Designing a minibinder against an exposed strand of TsaE

An exposed strand asks a binder to satisfy its backbone hydrogen bonds while also suiting the side chains around it. On this site of TsaE, a tRNA threonylcarbamoyladenosine biosynthesis protein from unclassified Candidatus Gracilibacteria, those include several tyrosines, a hydrophobic patch and charges of both signs.

Target sequence: MQKNEQIFEISDEKSLENIVPKLKKGDKIFFYGDLGAGKTTFIRAILRKFFDDEKIIVRSPTYTYYQEYGDATHGKVFHFDLYRLDDLENFYLIGGDEIIQNSESIALIEWPEILGDSVQPTKKIFISYDENSGKRIFRIEENQ

Starting minibinder, 74 residues: MPEIIINTDDPRQAADGERAIRLFKRDGLLPPDDELLRLIAEPSPKLPGIYTRTVIRRDAPGRYVKEFFTLPPQ

Structure prediction before any mutation:
Amino acid sequence: MQKNEQIFEISDEKSLENIVPKLKKGDKIFFYGDLGAGKTTFIRAILRKFFDDEKIIVRSPTYTYYQEYGDATHGKVFHFDLYRLDDLENFYLIGGDEIIQNSESIALIEWPEILGDSVQPTKKIFISYDENSGKRIFRIEENQ
Amino acid sequence: MPEIIINTDDPRQAADGERAIRLFKRDGLLPPDDELLRLIAEPSPKLPGIYTRTVIRRDAPGRYVKEFFTLPPQ
């Protein structure tokens, strides 16, 4: 099986819109990277481009399990941050399995490790900082 | 003036909703009042201790952001 992979080096936030993936119904996208790597910033760029709305407010949750974004034209997109969840049962308690099992829903998932093999992503996005170049590296893997 | 709805008959839940709105305004997590069309805060009917907040901006009245959250302890 061959993976499709793209690698981007980005030095400013405005350039992120040029590399955001197109979302389609049923996408389950896992975001990997250390704290402060830029996962939420990239998710913000994705949501703003998808909804064509530069004013969407997207932050790391302080008190939130997940956020739902939607309108009649674009449908629904869910942003999960699983950092505070201890195990898969807690994901079920917040209704996450219903969202993930819905073939129409789009889910953007930070800190997906507790899901293990229970959810298969359609894309994985890895974000890191390259000290040699001073740039952030975005690696986007798509499953065929 | 934005339409602010705290959708509960329980006085404790109503106080929780008002506190949550104050905290989110303080922390810059809500649009300013002149950009906010509607805010609906309500307890989750299925998830005890979970609350929802739905925010609709004036410049995008058909688009919402809904958050599912717990309140911090008093």

Binder residues Y64 to T70, mostly in the fourth strand, pair with the target's backbone from G70 to Y63. All structures here are computed, and each effect reflects a prediction model's assessment of the interface rather than a measurement. A script picks the mutations, and each variant is built on and compared with the incumbent, the best design so far.

1. Y64E replaces a binder tyrosine that hydrogen bonds to target E68 and lies against E68, Y69 and G70. The variant is predicted to bind far more weakly and is dropped. The glutamate keeps only the backbone bond to target G70, and binder E67 loses its hydrogen bond to target Q67. Repulsion from target E68 and D71 is a likely cause.

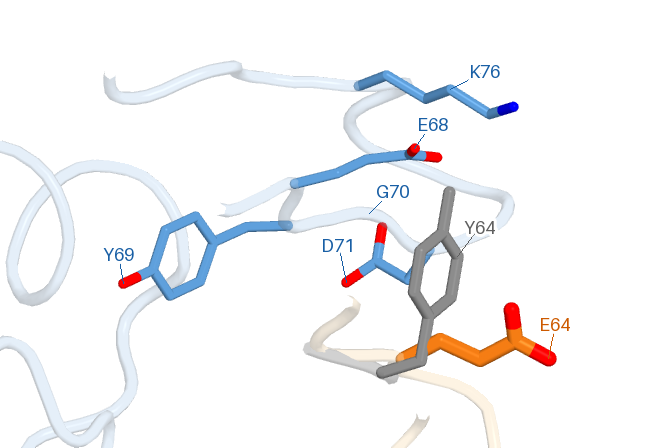
Binder Y64E near target E68, Y69, G70 and D71, with the old side chain gray, the new one orange and target residues blue. Throughout, dashed lines are the polar contacts of just the one model drawn; the text follows the consensus of the predictions, so the two can differ.

2. Y64K puts lysine in place of that same tyrosine beside target E68. Predicted binding is about unchanged, so the starting design stays. Lysine gives up the same contacts as glutamate, while binder D27 and L29 gain contacts with target Y63. The comparison suggests that negative charge hurts here more than losing the ring does.

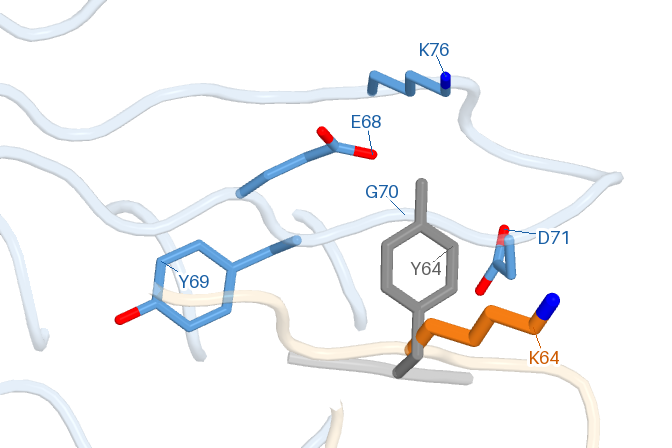
Binder Y64K near target E68, Y69, G70 and D71.

3. G62A+K66E changes a binder glycine that skims target G70 to A72 and a lysine whose backbone pairs with target E68. This variant is predicted to bind much more weakly and is discarded. It cannot be placed reliably on the target. An acid near target E68 may be repelled, or alanine may strain the loop, but the effects are not separated.

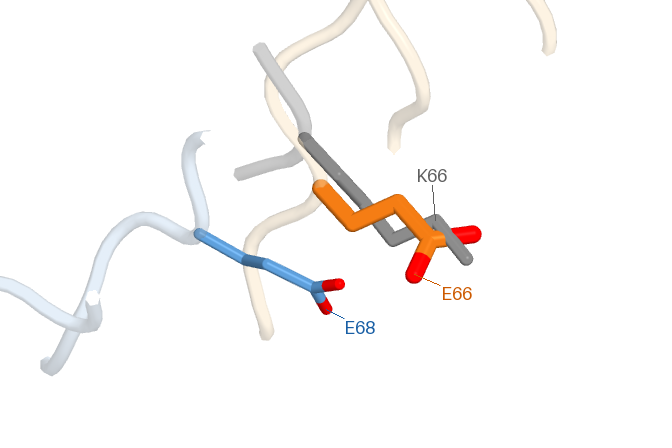
Binder K66E beside target E68.

4. I50F alters a binder loop residue resting on target Y65. The variant is predicted to bind more tightly and becomes the incumbent. Phenylalanine keeps that contact, and binder D27, L29 and E67 gain contacts with target R59, P61 and T64, respectively, although binder L47 leaves target I94. An aromatic ring plausibly covers the tyrosine better.

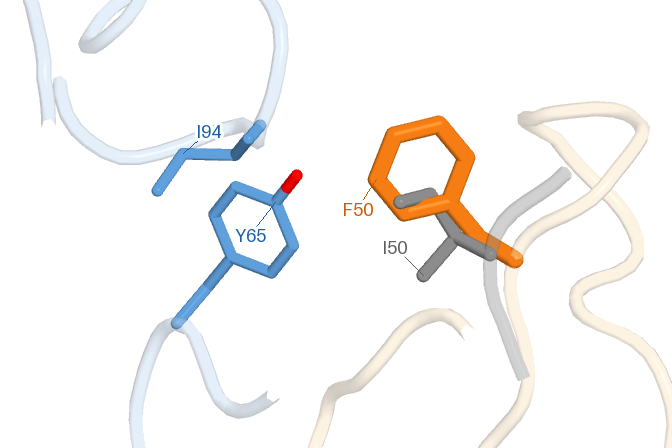
Binder I50F with target Y65 and I94.

5. V65T+E67F changes a binder valine touching target Y69 and a glutamate that hydrogen bonds to target T64 and lies against Q67. Tighter binding is predicted, and both mutations carry forward. The threonine still meets target Y69, the phenylalanine covers Q67, and binder L23 gains a backbone hydrogen bond with target Y63. Replacing an acid may make this face easier to bury, though the gain belongs to the pair.

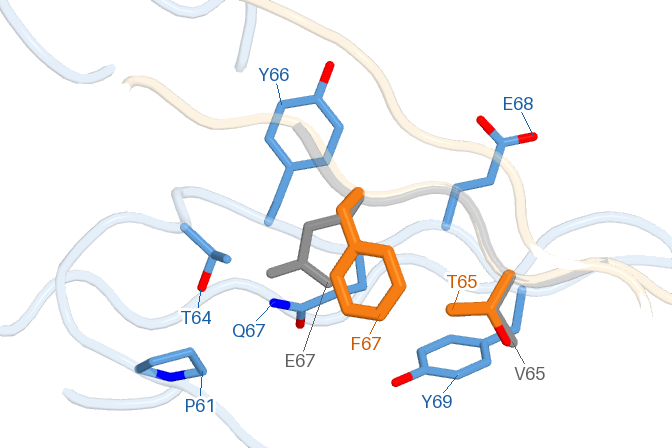
Binder V65T+E67F with target T64, Q67 and Y69.

6. T70Q replaces a binder threonine that pairs with the backbone of target Y63 and leans on Y65. Predicted affinity hardly moves, and threonine stays. Glutamine preserves the pairing and hydrogen bonds to target Y65, perhaps gaining little over the bonds both would make with water.

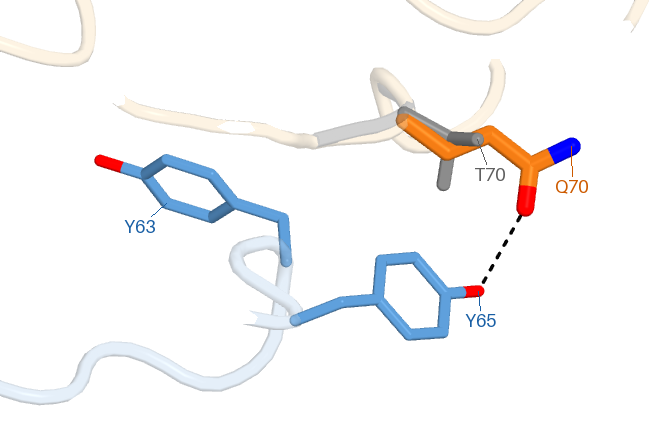
Binder T70Q with target Y63 and Y65.

7. Y64F+F69K alters the binder tyrosine hydrogen bonded to target E68 and a phenylalanine lying against target Y63 and T64. The pair is predicted to bind far more weakly and is rejected. No dependable bound arrangement emerges. Since Y64K tolerates losing that hydrogen bond, removal of the binder's F69 ring is the stronger suspect, but it is not tested alone.

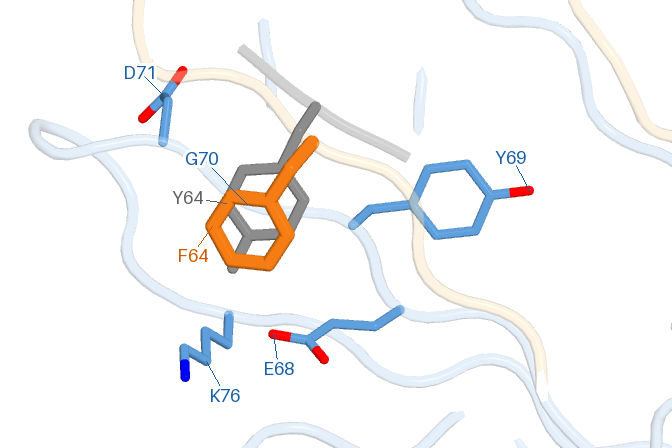
Binder Y64F near target E68, Y69 and G70.

8. F67W+F68Y enlarges two binder rings, the first against target Q67, the second against Y66 and I94. The variant is predicted to bind more weakly, so both phenylalanines remain. Their contacts persist, tryptophan also reaches target T64, and binder E35 forms a salt bridge with target K55. These contacts do not explain the loss.

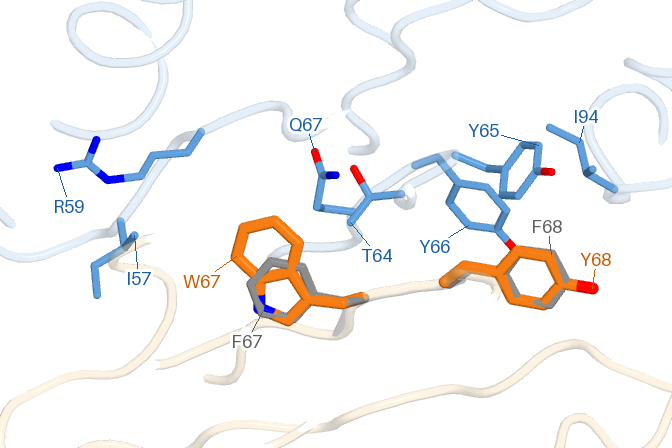
Binder F67W+F68Y with target T64, Y66, Q67 and I94.

9. R53I changes an arginine in the binder's third strand that has no lasting contact with the target. This variant is predicted to bind more tightly and takes over as incumbent. Isoleucine makes no lasting contact either. Elsewhere, binder E35 bridges to target K55, binder F68 meets target Y65, and binder L23 trades its hydrogen bond with target Y63 for packing. The benefit is probably indirect, perhaps because isoleucine favors strand structure.

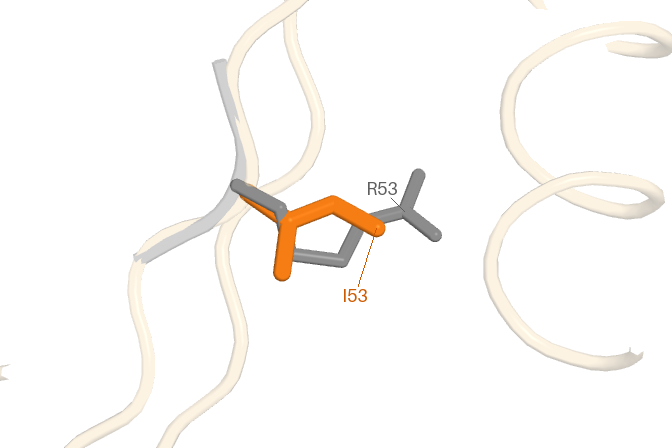
Binder R53I, with no target residue near enough to draw.

10. K46R swaps the binder lysine that forms a salt bridge with target E98. The variant is predicted to bind about as tightly and is not kept. Arginine only grazes that glutamate, suggesting that the bridge contributes little.

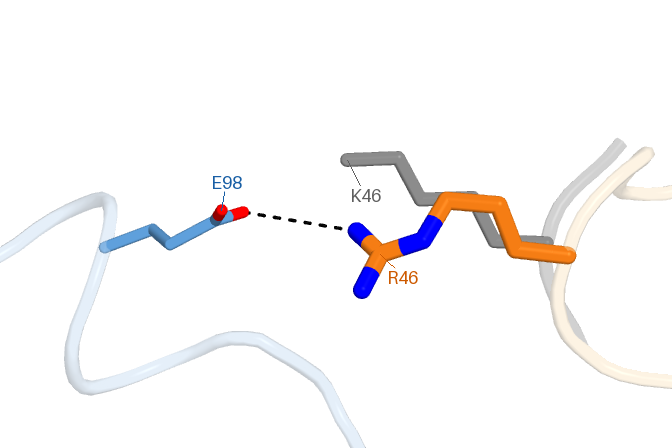
Binder K46R with target E98.

11. P31F+P72Y replaces two binder loop prolines, the first just brushing target I57, the second resting on target Y63. Much weaker binding is predicted, and the incumbent stands. The variant's placement is too uncertain to assign contacts. Losing proline's rigidity or adding bulky rings could disturb the loops, and either mutation might be responsible.

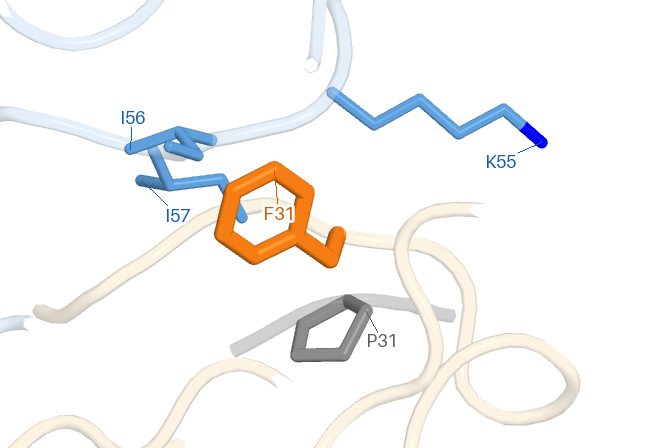
Binder P31F, laid onto the earlier design's pose, near target K55, I56 and I57.

12. G62S adds a small polar side chain to the binder loop at the fringe of target G70, D71 and A72. Predicted binding stays level, and glycine is retained. Serine remains just as peripheral. Glycine thus seems dispensable, which points toward K66E in variant 3 without proving it.

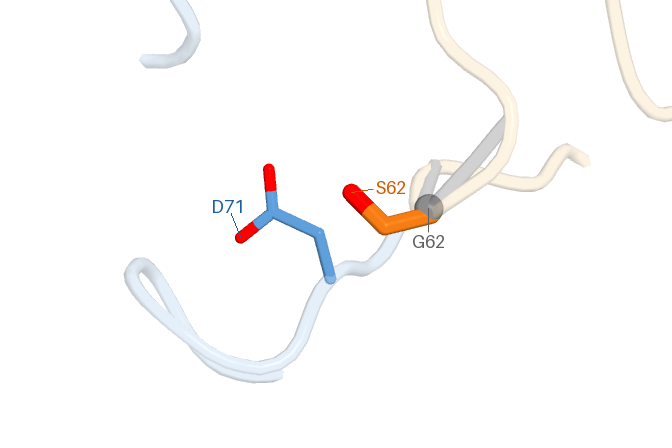
Binder G62S near target D71.

13. A60Q+T65V changes a binder alanine in glancing contact with target D53 and reverts the threonine on target Y69. There is no appreciable change in predicted affinity, and neither is adopted. Both positions keep their contacts. The tolerated reversion hints that E67F supplies the gain in variant 5, although A60Q complicates the comparison.

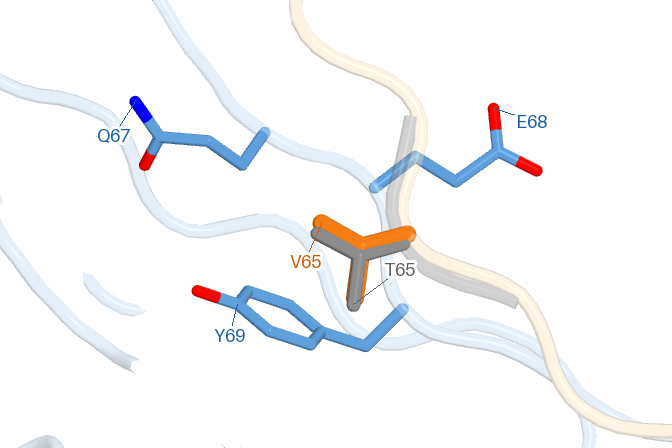
Binder T65V with target Q67, E68 and Y69.

14. F50Y adds a hydroxyl to the binder ring that now touches target Y65 and I94. The variant is predicted to bind about equally well, leaving phenylalanine in place. Tyrosine holds on to target Y65 but loses I94, so the aromatic contact with Y65 appears to matter more.

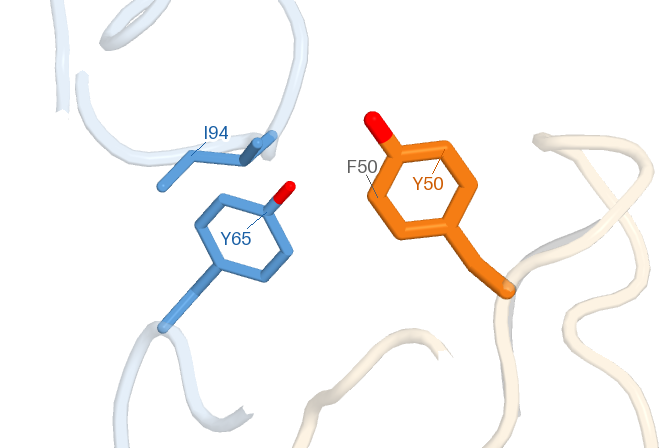
Binder F50Y with target Y65 and I94.

15. E35Q neutralizes the binder glutamate paired with target K55. Modelled binding is essentially the same, and the incumbent remains. Glutamine scarcely reaches the lysine. Competition from water may make this salt bridge worth little, so it is unlikely to explain the gain from R53I.

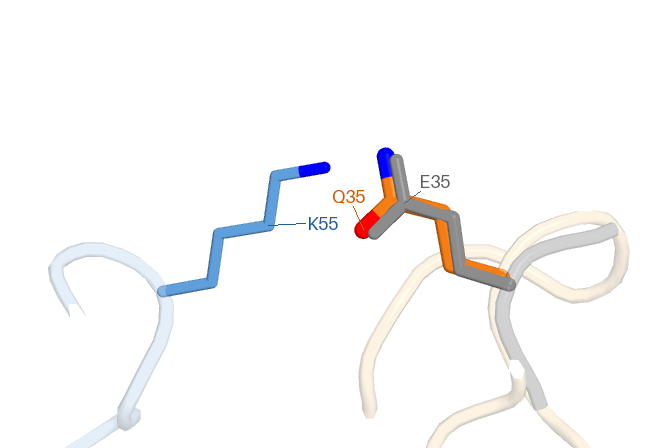
Binder E35Q with target K55.

16. L47M exchanges a binder leucine that sits against target L93. The variant is predicted to bind with similar strength, and leucine is kept. Methionine makes the same contact, suggesting that either hydrophobic shape suits this spot.

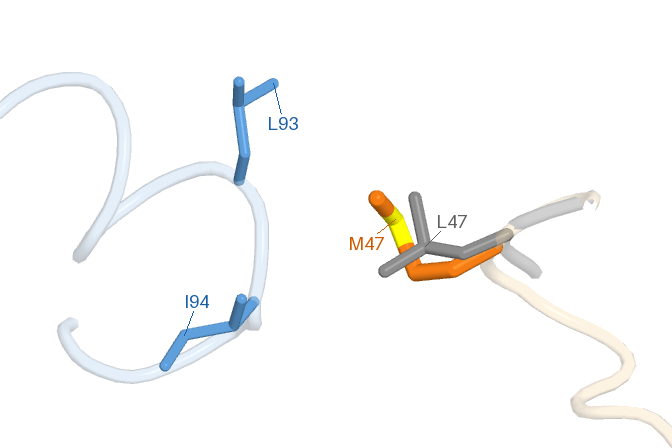
Binder L47M with target L93 and I94.

The best design overall is variant 9, which carries I50F+R53I+V65T+E67F. It is predicted to bind far more tightly than the start, with a confidently modelled interface.

Final sequence: MPEIIINTDDPRQAADGERAIRLFKRDGLLPPDDELLRLIAEPSPKLPGFYTITVIRRDAPGRYTKFFFTLPPQ

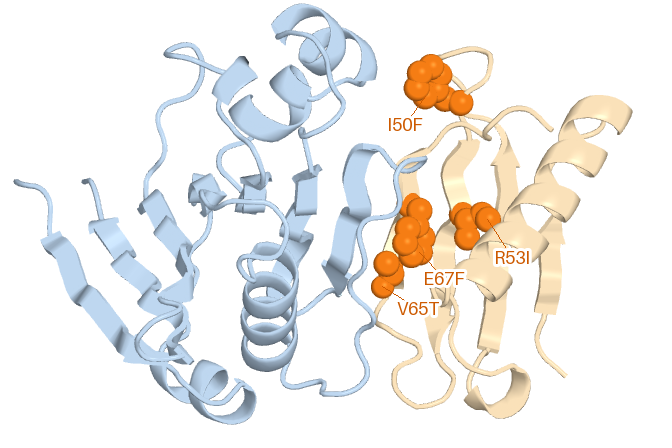
The final complex, with the target pale blue, the binder pale orange and side chains that differ from the start as orange spheres.

For this target, the predictions favor a binder strand paired with the target backbone from Y63 to G70, surrounded by nonpolar contacts. They favor an aromatic ring at binder position 50 against target Y65, and phenylalanines at binder 67 and 68 against target Q67 and the Y65, Y66 and I94 patch. Binder 65 accepts threonine or valine, binder 47 leucine or methionine, and binder 64 tyrosine or lysine. Away from the interface, isoleucine is preferred to arginine at binder 53.

The predictions argue against an acid at binder 64, and probably at 66, both near target E68. Paired mutations also counsel caution about enlarging binder F67 and F68, or replacing binder F69 and prolines 31 and 72. The salt bridges from binder E35 and K46 can each be given up at little predicted cost, so strand pairing and aromatic packing appear to deserve priority.